# Side-chain substitutions in a minibinder against a bacterial AbiEii/AbiGii toxin

This site on a nucleotidyl transferase of the AbiEii/AbiGii toxin family posed a mixed chemical problem. Hydrophobic patches lay among acidic and basic side chains, so a binder had to cover nonpolar surface while accommodating both charges. All structures and outcomes below were computed, not measured, and real binding may differ.

Target: MFQQLLEQIGLGLDTLGIPYMVIGGQAVLLYGEPRLTRDIDVTVGVGPDRVADLLRLAKERNWRVLSENPPDFVEKTMVLPCLEPTSGVRVDFIFSISAYERQALGRARRESIGKAQVCFASVEDIMIHKIVAGRPRDLEDARIIVAKQQTIDIDYVRHWLREFERGLSENFCGRFEAVWNAARGSK

Starting binder: MEDFEEIRKKIEKILEEMKKYGFSDEEIKRYERAIFDNIDKDPQKLALLLFSVQQYFLEFYRKLEEKQ

The binder had 68 residues in three helices, with the third supplying most of the interface. Every substitution was made in the binder, on the best design so far.

1. Glu17 to Trp, Gln44 to His, Leu48 to Phe and Arg62 to Ile were combined. On the target, Glu17 had paired with Lys76, Gln44 had grazed Ala99, Leu48 had touched Tyr100, Glu163 and Phe164, and Arg62 had formed salt bridges with Asp39, Asp41 and Asp92. With these in place, the binder was predicted to bind far worse. No reliable complex emerged; leaving the aspartates without a positive partner was one plausible cause.

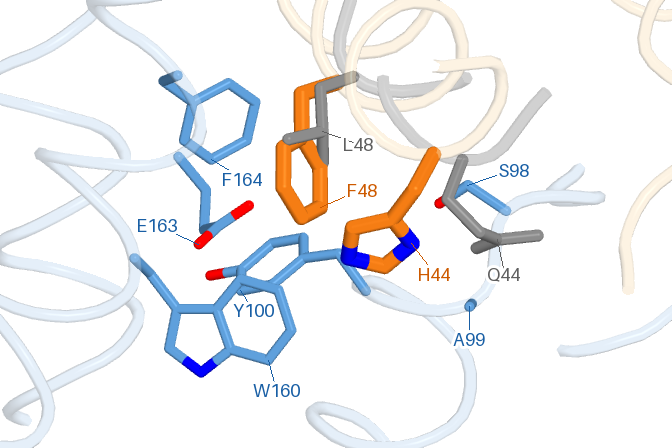
Leu48 to Phe and Gln44 to His near target Ala99, Tyr100 and Phe164, with old side chains gray, new ones orange and target residues blue. These views use one predicted model apiece and draw its polar contacts as dashes; the text goes by what most predictions agree on, which may be fewer bonds.

2. This variant carried Arg30 to Lys, Phe51 to Tyr, Tyr61 to Phe and Arg62 to Lys. The arginines had paired with target Glu170 and the aspartate cluster, respectively. Phe51 had contacted target Tyr100, Glu101, His129 and Phe164, and Tyr61 had met Phe73 and Pro81. With these applied, predicted binding was reduced. The binder's placement became uncertain, suggesting that conserving charge and aromatic rings was insufficient.

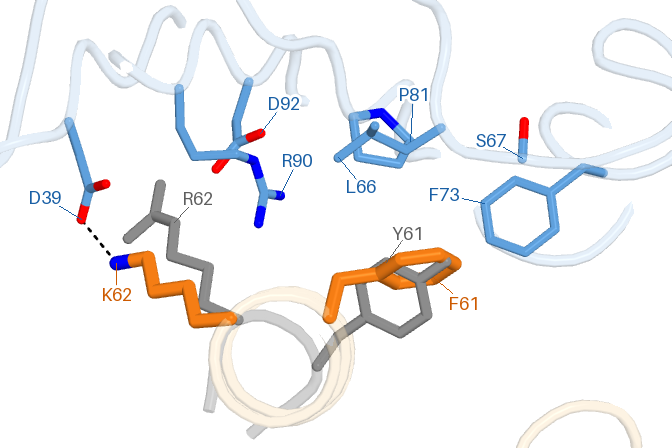
Arg62 to Lys and Tyr61 to Phe near target Asp39, Phe73, Pro81 and Asp92.

3. Phe51 to Tyr, beside target His129 and Phe164, accompanied Leu58 to Asn, where the leucine had rested against target Asp92 and Ile94. Under this pair, predicted affinity fell sharply. No dependable structure resulted, but both substitutions added polar groups that may have been costly to bury.

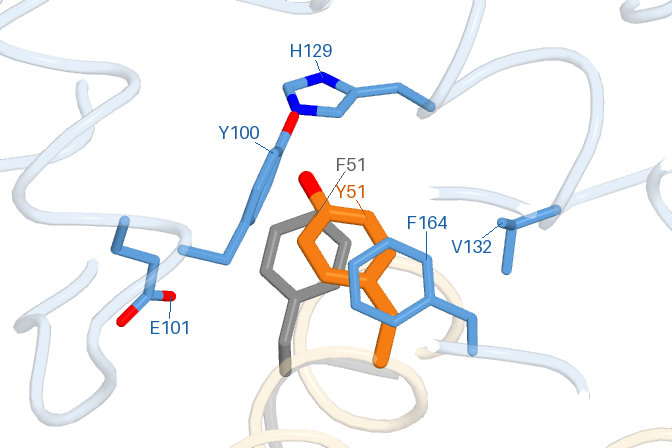
Phe51 to Tyr near target Tyr100, His129 and Phe164.

4. Glu17 to Lys and Glu65 to Asp altered residues that had touched target Lys76 and Arg90, respectively. The variant showed a large predicted affinity loss. Its docking was unresolved, although repulsion between the new lysine and Lys76 could have contributed.

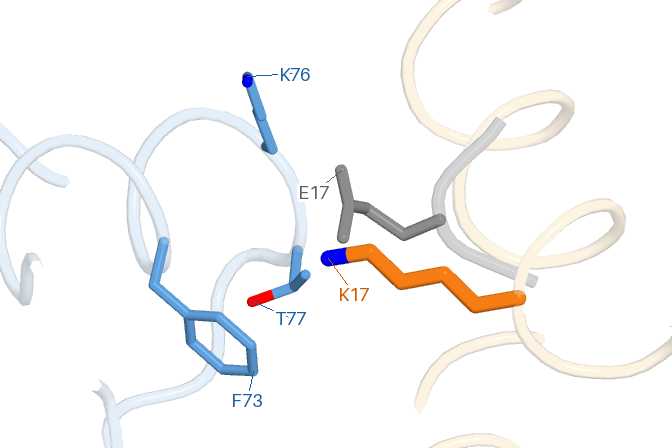
Glu17 to Lys near target Lys76 and Thr77.

5. Glu59 to Lys and Glu65 to Met replaced a salt-bridge partner of target Arg135 and a neighbor of target Arg90. Modelled binding was better than that of the best design so far, and both were carried forward. Lys59 lay against Arg135 despite their like charges, while Met65 only brushed Arg90. These contacts did not explain the gain.

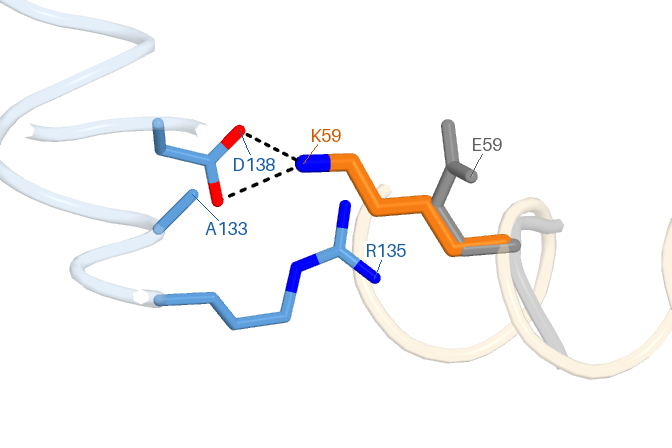
Glu59 to Lys near target Arg135 and Asp138.

6. Gln55 to Leu and Lys59 to Arg changed residues that had skimmed target Ile23 and Ile94 and contacted Arg135, respectively. With both in place, the binder was expected to bind much worse. Leu55 made only slight contact with target Val132 and His129. Arg59 hydrogen-bonded to the target's Ala133 backbone but remained beside Arg135, where the like charges may have offset that bond.

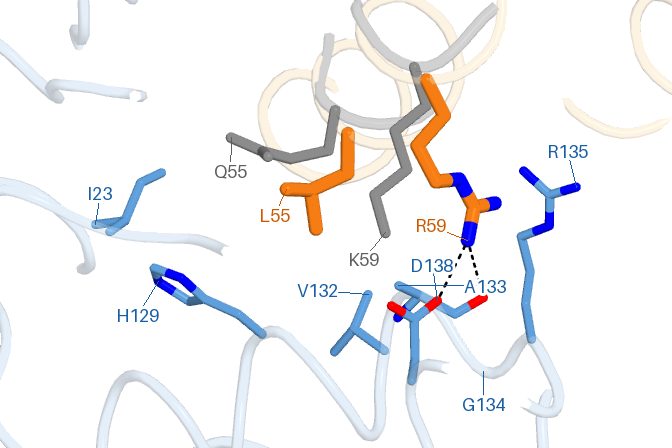
Lys59 to Arg and Gln55 to Leu near target His129, Ala133 and Arg135.

7. Phe51 to Met was paired with Gln54 to Arg. Phe51 had touched target Glu101, His129 and Phe164, while Gln54 had hydrogen-bonded to the target backbone at Met78 and Phe95. With these applied, computed binding was greatly reduced. The complex could not be modelled reliably; arginine was possibly too long to reproduce the glutamine's bonds.

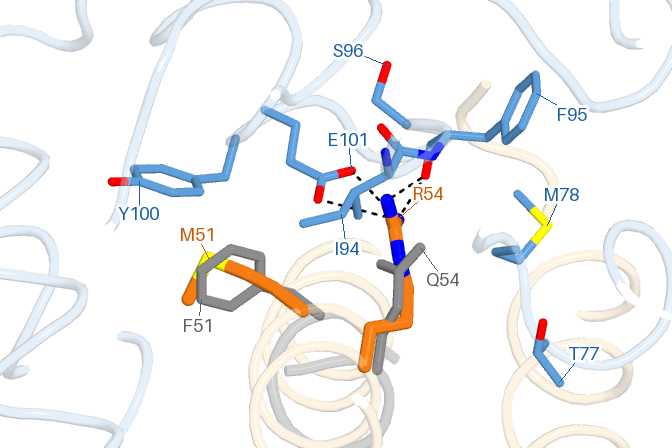
Gln54 to Arg and Phe51 to Met near target Met78, Phe95 and Glu101.

8. Glu17 to Arg and Arg30 to Gln changed the partners of target Lys76 and Glu170. Leu48 to Phe and Leu58 to Met changed leucines lying against target Tyr100 and Ile94, respectively. Under these substitutions, predicted affinity dropped steeply. No trustworthy arrangement was found, and either lost charge pairing or crowding could have been responsible.

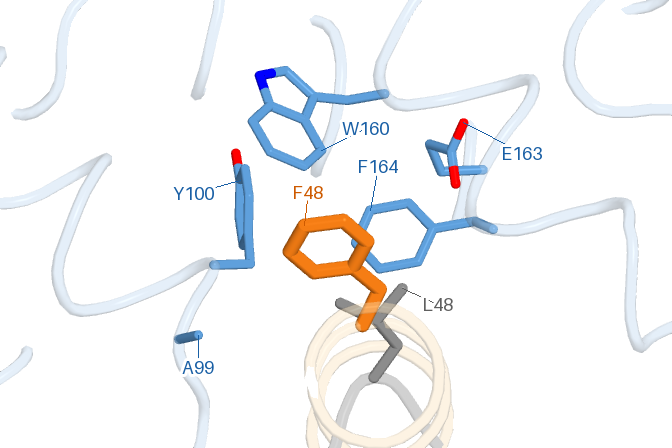
Leu48 to Phe near target Tyr100, Trp160 and Phe164.

9. This variant combined Glu17 to Asp, Lys45 to Glu, Ser52 to Leu and Gln54 to Arg. In order, the old residues had met target Lys76, Arg166 and Gly167, the edge of Phe164, and the Met78 and Phe95 backbone. A large affinity loss was predicted. The binding geometry was undetermined, though arginine at 54 again coincided with a loss.

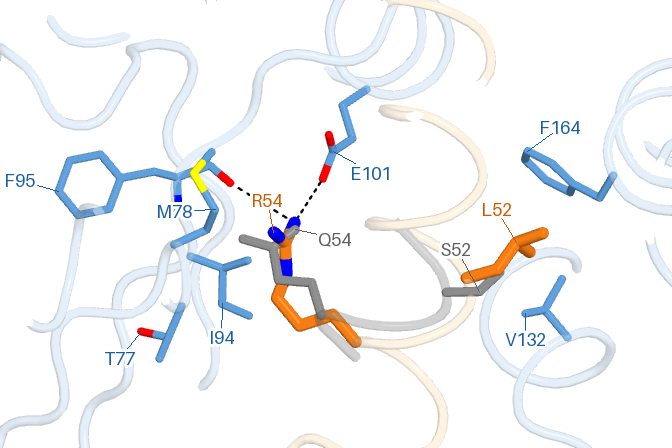
Gln54 to Arg and Ser52 to Leu near target Met78, Phe95 and Phe164.

10. Ser52 to Gly removed a side chain that had lightly touched target Val132, Phe164 and Leu168, and Arg62 to Glu reversed the charge facing the aspartates. Expected binding was far worse than that of the best design so far. No credible complex formed. Glutamate would likely repel the acidic cluster, and glycine may have destabilized the helix.

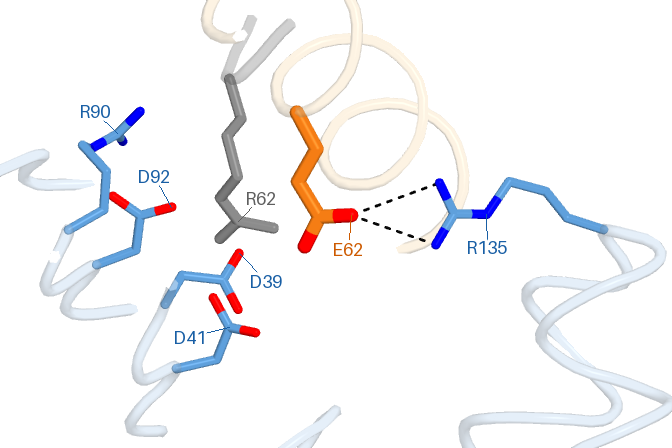
Arg62 to Glu near target Asp39, Asp41 and Asp92.

11. Met1 to Leu and Arg30 to His replaced a marginal contact with target Ile97 and Arg102 and the salt bridge to Glu170. With these in place, the binder was predicted to bind worse. Neither new residue held a consistent target contact. Loss of the salt bridge seemed the likelier cause, since histidine is shorter and mostly neutral.

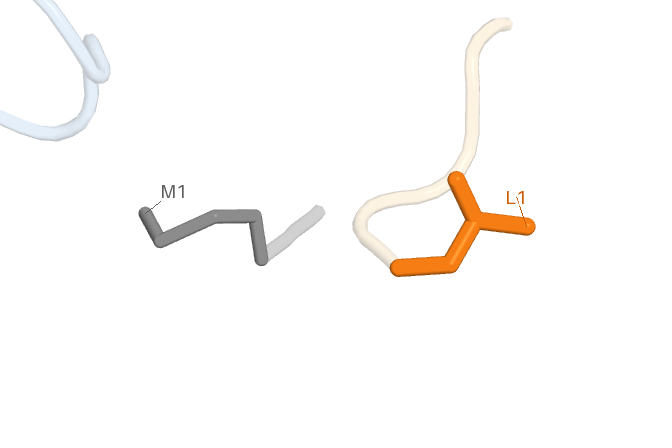
Met1 to Leu, with the old binder overlaid on the new pose and no target residue near enough to draw.

12. Ile14 to Val and Glu17 to Asp shortened helix 1 residues that had met target Lys76 and Thr77. They came with Phe51 to Tyr, beside target Phe164, and Lys59 to Asn, beside Arg135. With these applied, modelled binding was strongly reduced. The binder had no well-defined position, so the loss could not be traced to any one substitution.

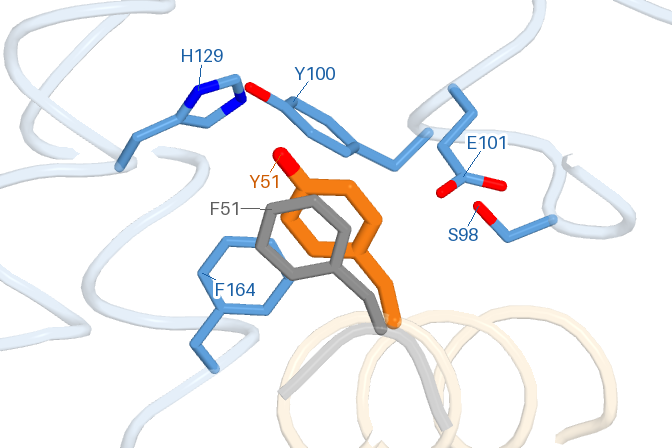
Phe51 to Tyr near target Glu101, His129 and Phe164.

13. Gln55 to Tyr and Tyr56 to Glu changed adjacent helix 3 residues. Gln55 had grazed target Ile23 and Ile94, and Tyr56 had lacked a stable contact. Under this pair, predicted affinity rose greatly, and both were carried forward. Tyr55 lay against target Ile94 and hydrogen-bonded to Asp41, while Glu56 formed a salt bridge with Arg135. Together these probably outweighed losses elsewhere, including the salt bridge between binder Glu17 and target Lys76.

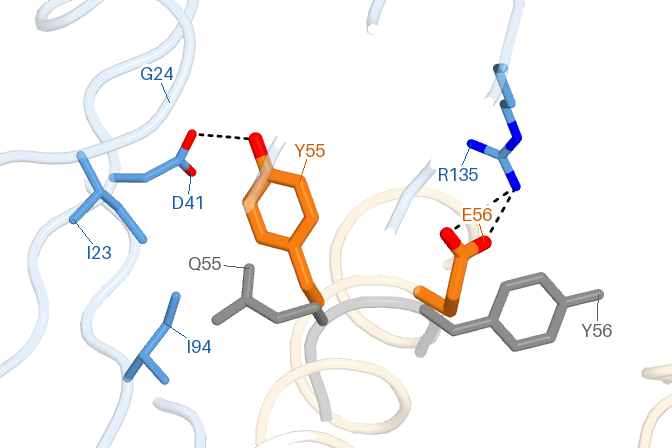
Gln55 to Tyr and Tyr56 to Glu near target Asp41, Ile94 and Arg135.

14. Ala34 to Gln and Gln54 to Val altered a contact with target Leu168 and the residue bonded to the Met78 and Phe95 backbone. The variant showed a predicted affinity loss. Gln34 added a hydrogen bond to the Leu168 backbone, but Val54 kept only nonpolar contact with Met78. The new bond apparently did not repay those lost.

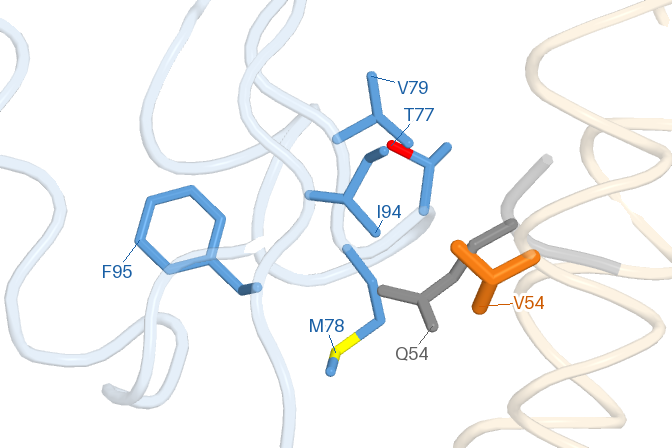
Gln54 to Val near target Met78, Val79 and Phe95.

15. Glu2 to Ile accompanied Gln54 to Ala. Glu2 had touched target Ser98 and hydrogen-bonded to the Ala99 backbone, while Gln54 had bridged Met78 and Phe95. Computed binding was much worse than that of the best design so far. Ile2 met target Ile97, and Ala54 scarcely reached its neighbors. Neither side chain could hydrogen-bond, which probably left target backbone groups unsatisfied.

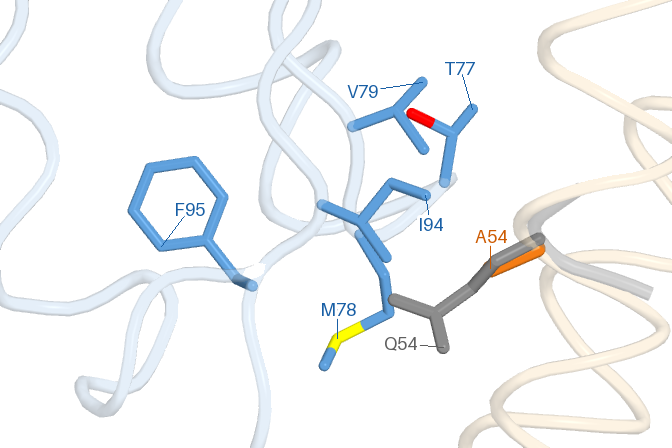
Gln54 to Ala near target Met78, Ile94 and Phe95.

16. Ala47 to Glu, Phe51 to Val, Ser52 to Val and Tyr55 to His were combined. On the target, Ala47 had brushed Ser98 and Tyr100, Phe51 had contacted Ile23, Ile94 and His129, Ser52 had grazed Val132, and Tyr55 had bonded to Asp41. With these in place, the binder was predicted to bind better, and all were kept. Glu47 took over the hydrogen bond to the target's Ala99 backbone from binder Glu2. Both valines met target Phe164, and Val52 also reached Leu168. His55 retained Ile94 but lost the Asp41 bond. Better coverage of the Phe164 patch may have helped, though no substitution was isolated.

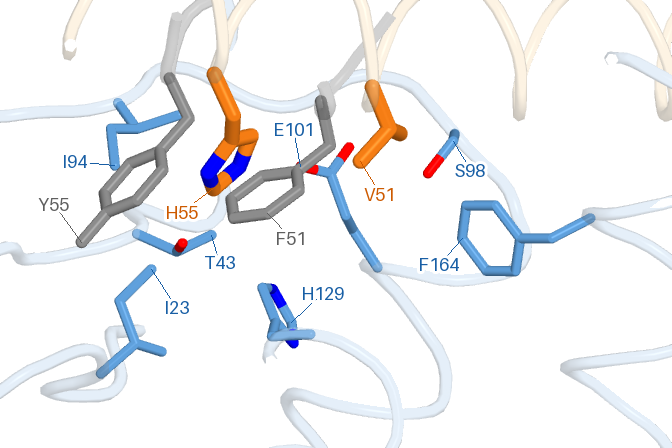
Phe51 to Val and Tyr55 to His near target Ile94, Glu101 and Phe164.

Variant 16 was the best overall, with a confidently modelled interface and far better predicted binding than the start. It carried Glu47, Val51, Val52, His55, Glu56, Lys59 and Met65.

Final binder: MEDFEEIRKKIEKILEEMKKYGFSDEEIKRYERAIFDNIDKDPQKLELLLVVVQHEFLKFYRKLMEKQ

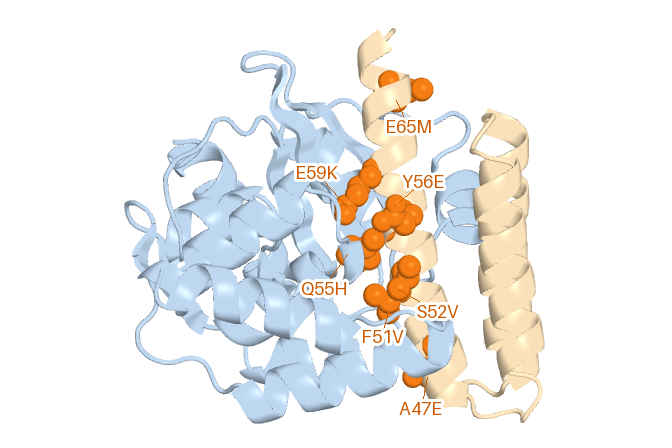
The final complex, with the target pale blue, the binder pale orange and side chains differing from the start as orange spheres.

The predictions favored a helix 3 that combined nonpolar coverage with precisely placed polar groups, although every variant changed several positions at once. Binder Gln54 supplied hydrogen bonds to the target's Met78 and Phe95 backbone, and Arg62 answered Asp39, Asp41 and Asp92. Glu56 paired with target Arg135, Glu47 bonded to the Ala99 backbone, and Arg30 in helix 2 paired with Glu170.

Aliphatic side chains at binder positions 48, 51 and 52 suited the patch around target Phe164. Leu58 and a ring at 55 suited target Ile94, while Phe57 and Tyr61 covered Phe73. The predictions argued against replacing Gln54, Arg62, Arg30 or Glu17, and against Phe at 48 or Tyr at 51, since every variant containing such a substitution had weaker predicted binding.